# Fitting a minibinder to a helical patch on a FolB domain protein

A binder for this site has to cover greasy side chains without stranding the charged groups beside them, since burying a charge with no partner is costly. The target is a FolB domain-containing protein from Campylobacterales. Its patch mixes helical hydrophobic residues, including L50, A53 and M54, with the charged D47, D57 and K61 and a loop tyrosine, Y82.

Target sequence: MPYTITIEALQLEAVIGVLDAEREKEQPVTAECEIVYERGEDDVIVDYALVAAMIVDMLKKGQYFLLEDALSEIVEAIKASYPVITAVRLKLCKPQILQNCNVCVEKSIKY

Starting binder, 90 residues: MSESTRAQFDRLSRENQELALEALLDFLEEAQGFDSFELLPGGAKYLQARPELPNNVKAVFSHFVVDIVQEDLSVDEAIEEYRPYLEEVQ

Predicted complex (target, then binder):
Amino acid sequence: MPYTITIEALQLEAVIGVLDAEREKEQPVTAECEIVYERGEDDVIVDYALVAAMIVDMLKKGQYFLLEDALSEIVEAIKASYPVITAVRLKLCKPQILQNCNVCVEKSIKY
Amino acid sequence: MSESTRAQFDRLSRENQELALEALLDFLEEAQGFDSFELLPGGAKYLQARPELPNNVKAVFSHFVVDIVQEDLSVDEAIEEYRPYLEEVQ
Repeated sequence: MPYTITIEALQLEAVIGVLDAEREKEQPVTAECEIVYERGEDDVIVDYALVAAMIVDMLKKGQYFLLEDALSEIVEAIKASYPVITAVRLKLCKPQILQNCNVCVEKSIKY
Repeated sequence: MSESTRAQFDRLSRENQELALEALLDFLEEAQGFDSFELLPGGAKYLQARPELPNNVKAVFSHFVVDIVQEDLSVDEAIEEYRPYLEEVQ
């Protein structure tokens, strides 16, 4: 039977983006992550504390130019860490980059 | 150790406190030479190889590793910070 872990409203600051101002200062980034996994006979657990920390750590250290690259690398790391995962959806947003909207990019993969 | 992790650790039995710290220090000794990006995936692999550990011990172990990464501690600094806790429990 599949279970879904949802990590909502994860908040951090990171260097991300191609604009000169974005390269010079951290900006607020928010993340939302959904992980689907099958609970197997091994009693294997997808540890949401480790997953949330991986998202934050990779974003803060990666200083990515494109949200798309951040999404691809982070989703790959999550799946590699927990092979029992059958789907990952990760959404990253820059809430302060535009004055009147929240800009988000999302990656969704089934395995 | 963050306040949240300390609260969870303090609720473990003394035996499980010792198990969590022994597992962490064992992992950190293996982790010497890891790149910073390897600690969180490495911790996940460490726990998956040890299914016999109680779930509450695994959870506290995970919080230890998260704290180490968020505090930006090196593996050596983490060993020095956490070894005294094991000595207190033993």

All structures and binding effects here are computed rather than measured, and may be mistaken.

The binder meets the patch with its third and fourth helices. Each design swaps one or two binder residues and is compared with the reference, the best design so far, which is initially the starting binder.

## H to Q at position 63

This swap is predicted to be harmless, and the reference stays. On helix 4, H63 rests against the target's A49, which the glutamine only grazes. Small packing gains and losses follow elsewhere, so the histidine's contact appears dispensable.

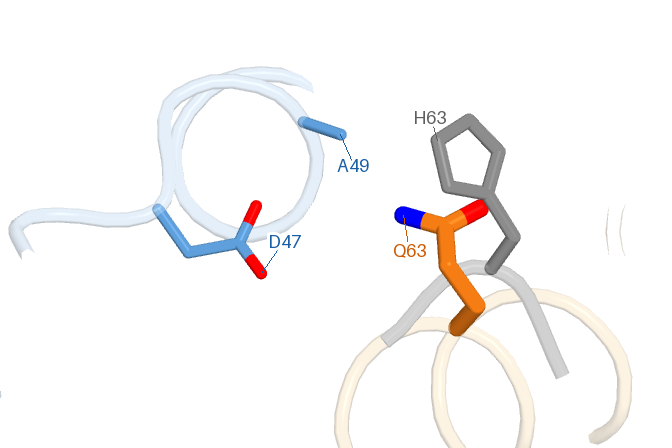
H to Q at position 63 near the target's D47 and A49, with the old side chain gray, the new one orange and target residues blue. The close-ups each come from a single predicted structure, whose polar contacts are dashed; the discussion ignores those that don't recur across predictions.

## F to D at position 37 and A to R at position 44

The design ranks lower. On helix 3, F37 lightly touches the target's D57 and K61, while A44 sits against its Y82. The variant has no reliable bound pose. Both swaps replace a nonpolar side chain with a charge, and either could be responsible.

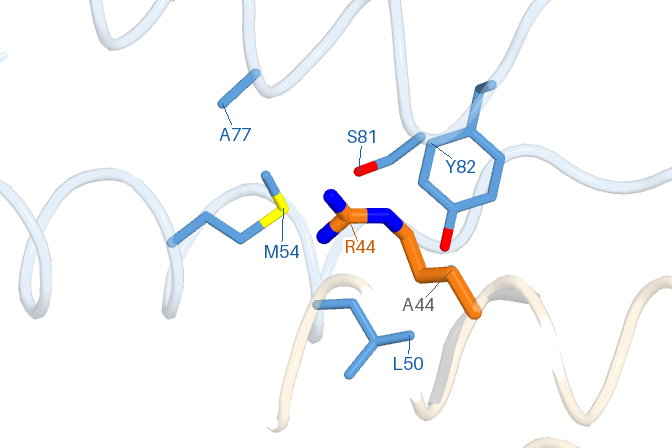
A to R at position 44, overlaid on the earlier pose, with the target's L50, M54, A77, S81 and Y82.

## V to P at position 66 and D to Q at position 72

Together these swaps are expected to hurt, and no dependable pose emerges. V66 lies against the target's L50 and A53, whereas D72, in a loop, only brushes its K61. Proline lacks the backbone NH that a helix uses for hydrogen bonding, so it may disturb helix 4, though its effect is not isolated.

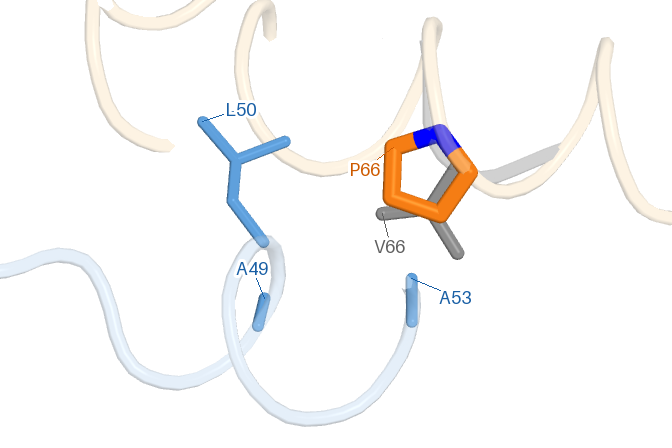
V to P at position 66, overlaid on the earlier pose, with the target's A49, L50 and A53.

## A to D at position 44 and N to D at position 55

This design is predicted to bind more weakly, and its placement is uncertain. A44 normally meets the target's Y82, and N55 on helix 4 skims its D43 and I45. The new aspartates could put one charge in hydrophobic surroundings and another near a like charge. Both signs of charge at position 44 have now accompanied a drop, although never as lone swaps.

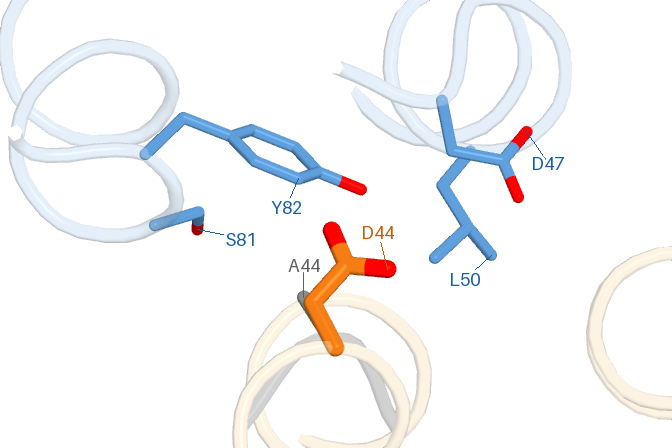
A to D at position 44, overlaid on the earlier pose, with the target's D47, L50, S81 and Y82.

## K to H at position 58 and D to L at position 72

The ranking is essentially unchanged, so neither swap is kept. Histidine at position 58 on helix 4 makes only glancing contact with the target's D47, as lysine does. L72 finds no steady partner, but the aspartate it replaces has little contact to lose.

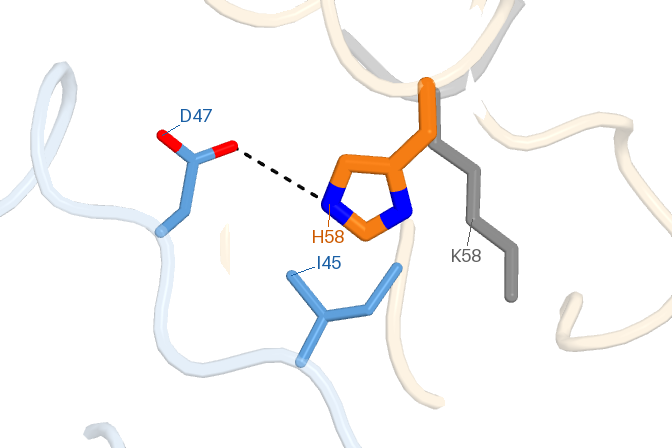
K to H at position 58, with the target's I45 and D47.

## G to A at position 43

This swap is predicted to boost binding, and the design becomes the reference. G43 on helix 3 hardly reaches the target's L50, while alanine's methyl group settles against it. The binder's Q48 also gains packing against the target's Y82, though V66 loses its contact with L50. The benefit plausibly comes from filling a small gap and from alanine's greater preference for helices.

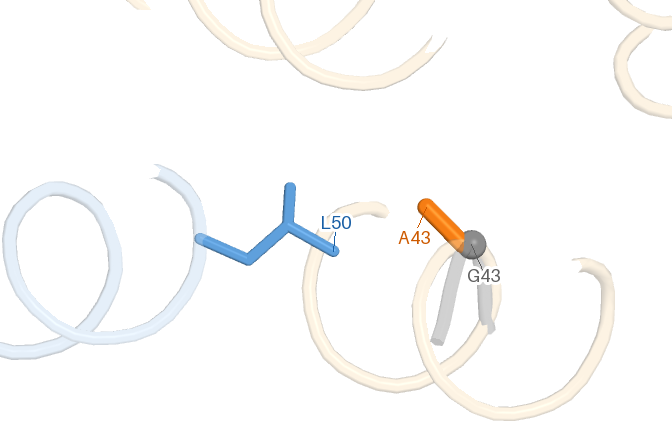
G to A at position 43, with the target's L50.

## A to M at position 44 and Q to S at position 48

The pair ranks lower. Where alanine meets only the target's Y82, M44 also reaches its L50, V51, M54 and S81. Meanwhile, Q48 on helix 3 gives way to a serine that only skirts the target's V44 and Y82. The glutamine's hydrogen bond to the target's S81 backbone and its packing on Y82 both disappear, a loss that may outweigh the broader hydrophobic contact.

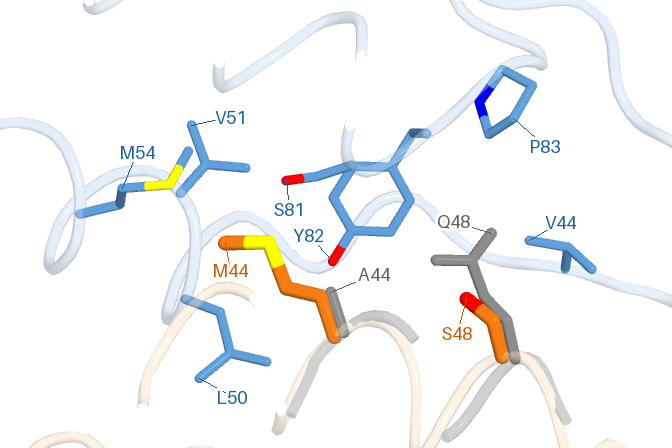
A to M at position 44 and Q to S at position 48, with the target's V44, L50, V51, M54, S81, Y82 and P83.

## K to I at position 58 and V to Y at position 66

Predicted binding is greatly diminished, with no trustworthy pose. V66 sits against the target's small A53, where a tyrosine ring may not fit. Isoleucine at position 58 also removes a polar group from beside the target's D47. Either change could contribute.

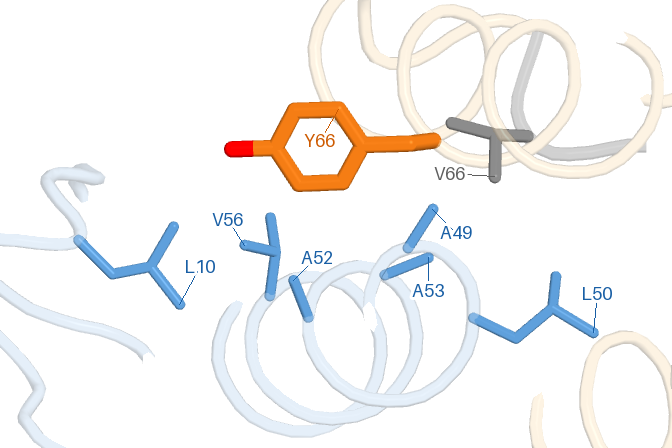
V to Y at position 66, with the target's L10, A49, L50, A52, A53 and V56.

## A to M at position 44

Alone, this swap is predicted to be neutral and is not kept. Methionine again extends from the target's Y82 to L50, V51, M54 and S81, and the binder's V65 gains contact with L50. However, the binder's A43 loses that leucine, and its S36 loses a hydrogen bond to the target's K61, so gains and losses may cancel. This result points to serine at position 48 as the liability in the earlier pair.

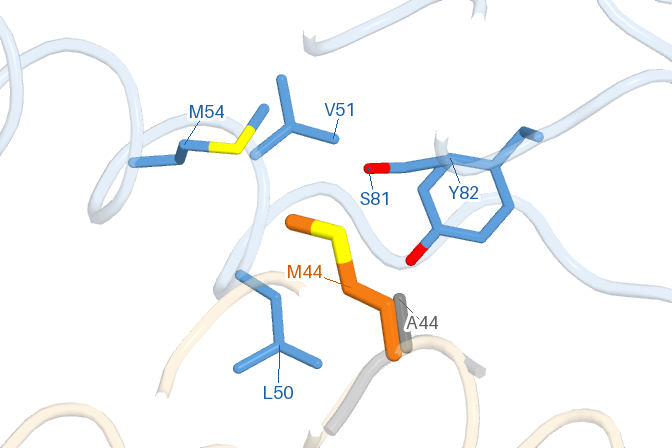
A to M at position 44, with the target's L50, V51, M54, S81 and Y82.

## Q to V at position 48 and S to W at position 62

The design ranks far lower and cannot be placed with confidence. In the reference, Q48 hydrogen-bonds to the target's S81 backbone, while S62 on helix 4 hydrogen-bonds to its D47 and touches L50. Valine's side chain cannot make such a bond, and tryptophan probably overfills the serine's space. Their separate costs are unknown.

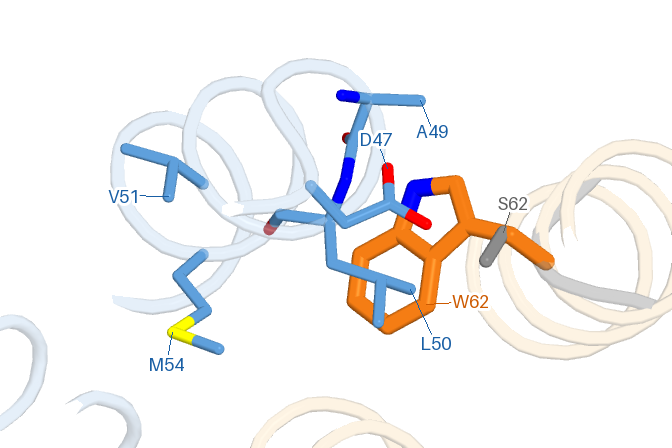
S to W at position 62, overlaid on the earlier pose, with the target's D47, A49, L50, V51 and M54.

## P to M at position 41 and K to H at position 58

This design is predicted to bind much more tightly and becomes the reference. P41 on helix 3 only brushes the target's M54 and S81, whereas M41 packs against its A80. H58 now lies against the target's I45 and hydrogen-bonds to D47, which lysine scarcely touches. The binder's F37 also gains the target's M58 and A77, and S36 bonds to its D57.

Removing proline may let helix 3 seat differently, which would explain why the same histidine did little earlier. Still, neither swap is tested alone.

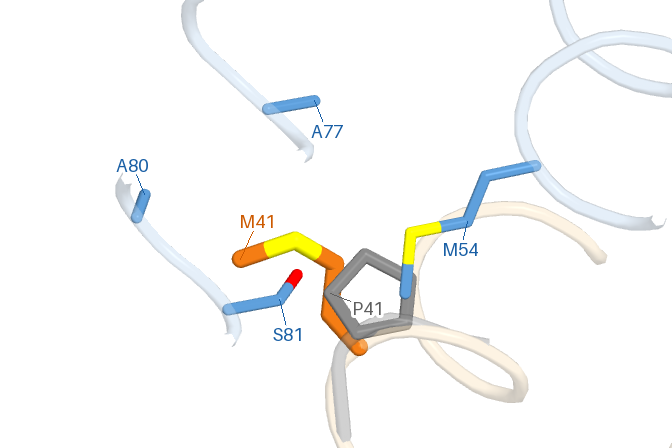
P to M at position 41, with the target's M54, A77, A80 and S81.

## L to V at position 40

This single swap is expected to hurt greatly. L40 on helix 3 spans the target's A53, M54 and D57. The shorter valine keeps M54 and picks up L50, but loses A53 and D57. Leucine's reach appears important, and valine's branching near the backbone also suits a helix less well.

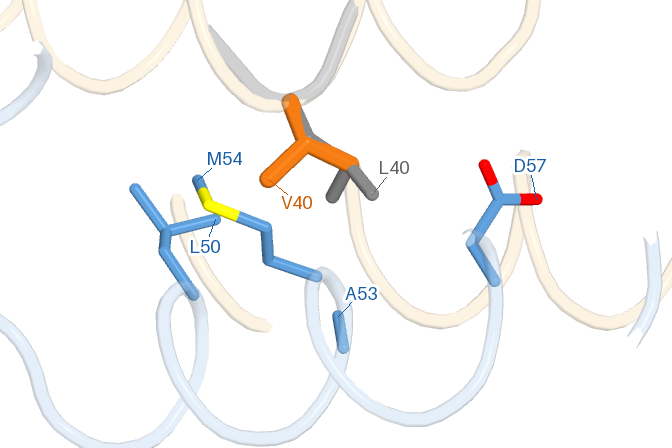
L to V at position 40, with the target's L50, A53, M54 and D57.

## L to F at position 40

Phenylalanine is predicted to be harmful, though less so than valine. It keeps all of leucine's partners and adds the target's L50. Elsewhere, however, the binder's A43 loses L50, V69 loses the target's D57, and D72 loses a salt bridge to its K61. The ring may be pushing neighbours away, suggesting that this position needs a particular shape as well as hydrophobicity.

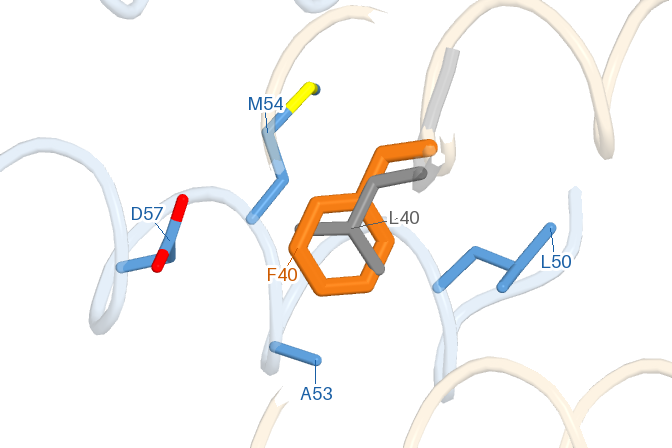
L to F at position 40, with the target's L50, A53, M54 and D57.

## M to S at position 41 and D to E at position 72

The design ranks about level with the reference, which stays. S41 gives up methionine's packing on the target's A80 and only grazes its M54 and S81. E72 does not maintain the salt bridge to the target's K61. Neither contact seems essential, which fits the idea that losing proline matters more at position 41 than gaining methionine.

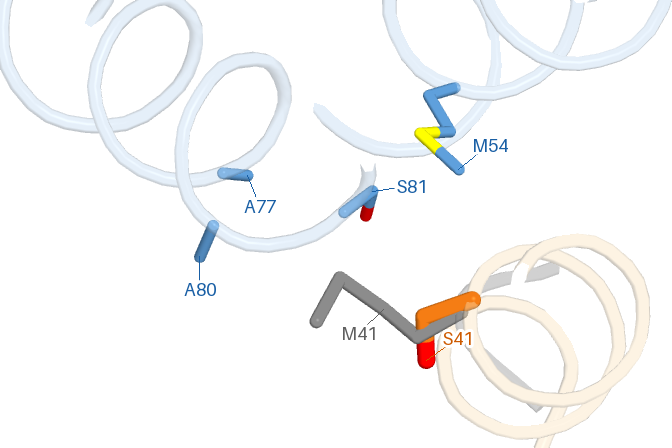
M to S at position 41, with the target's M54, A77, A80 and S81.

## L to K at position 47 and V to L at position 66

These swaps are predicted to diminish binding sharply. The binder's L47 on helix 3 barely meets the target's D47 and L50, and lysine there forms a salt bridge with that aspartate. L66 moves off the target's A53 onto A49 and L50. The binder's H58 loses both I45 and D47, and V69 loses the target's D57. Lysine may compete with histidine, or leucine may displace helix 4; in either case, the new salt bridge does not compensate.

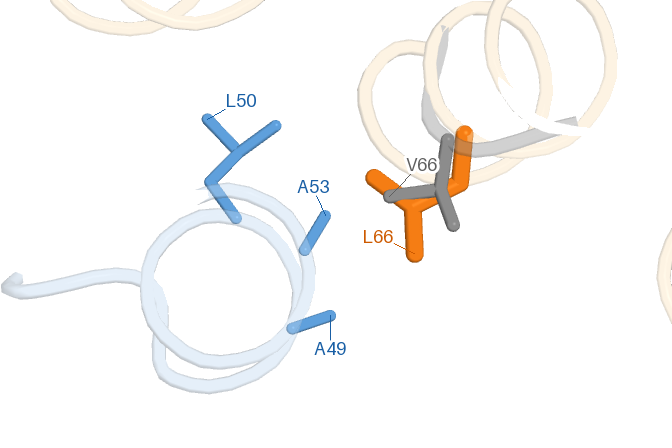
V to L at position 66, with the target's A49, L50 and A53.

## F to L at position 37 and A to M at position 44

The pair is expected to help, and both swaps are kept. F37 rests on the target's M58 and A77, whereas L37 contacts M54 and M58 and makes a backbone hydrogen bond to D57. M44 reaches beyond the target's Y82 to L50, V51 and M54. The binder's M41 also gains M54, and V65 gains L50. Methionine at position 44 was neutral in an earlier reference, so the benefit could come from leucine, the combination or the changed surroundings.

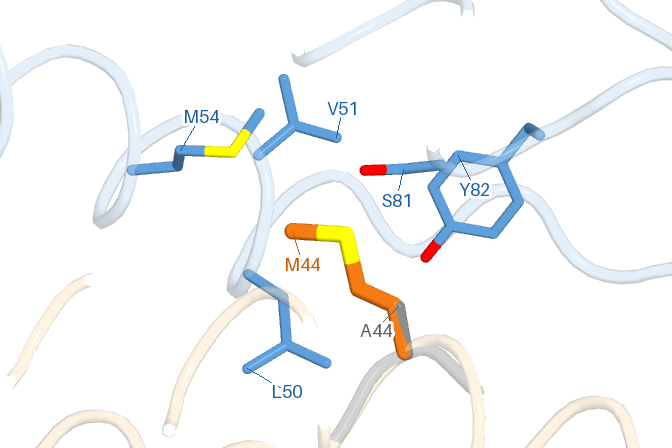
A to M at position 44, with the target's L50, V51, M54, S81 and Y82.

## What this target wants from a binder

That last design is the best overall, ranking far above the start with a confidently predicted interface. It carries F to L at position 37, P to M at position 41, G to A at position 43, A to M at position 44 and K to H at position 58.

Final binder: MSESTRAQFDRLSRENQELALEALLDFLEEAQGFDSLELLMGAMKYLQARPELPNNVHAVFSHFVVDIVQEDLSVDEAIEEYRPYLEEVQ

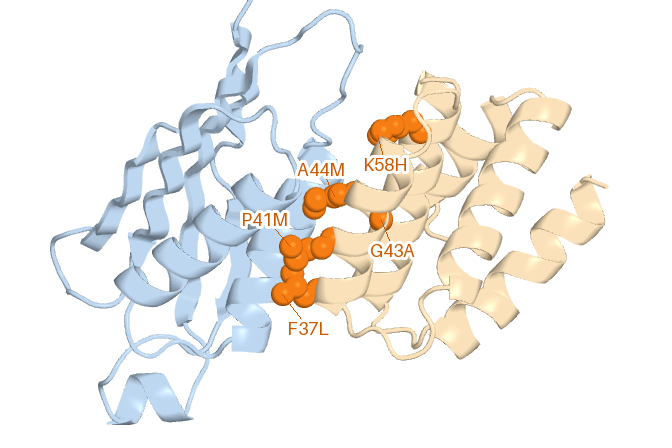
The final complex, with the target pale blue, the binder pale orange and side chains that differ from the start as orange spheres.

The predictions favor closely fitted hydrophobic side chains over the target's L50, A53 and M54. On the binder, the clearest evidence supports leucine at position 40 and alanine at 43. L37, M41, M44, V65 and V66 complete the packing, although position 41 also appears to tolerate serine.

Around this core, the predictions favor polar side chains that reach specific target partners: S36 for D57 and K61, Q48 for the S81 backbone, and H58 and S62 for D47. Binder positions 63 and 72 seem more permissive.

The modelled results argue against replacing L40 with valine or phenylalanine, or shortening Q48. Less certainly, because the swaps come in pairs, they discourage charges at positions 37, 44 and 47, proline at 41 or 66, and larger side chains at 62 or 66. An added contact is best judged alongside the contacts it displaces.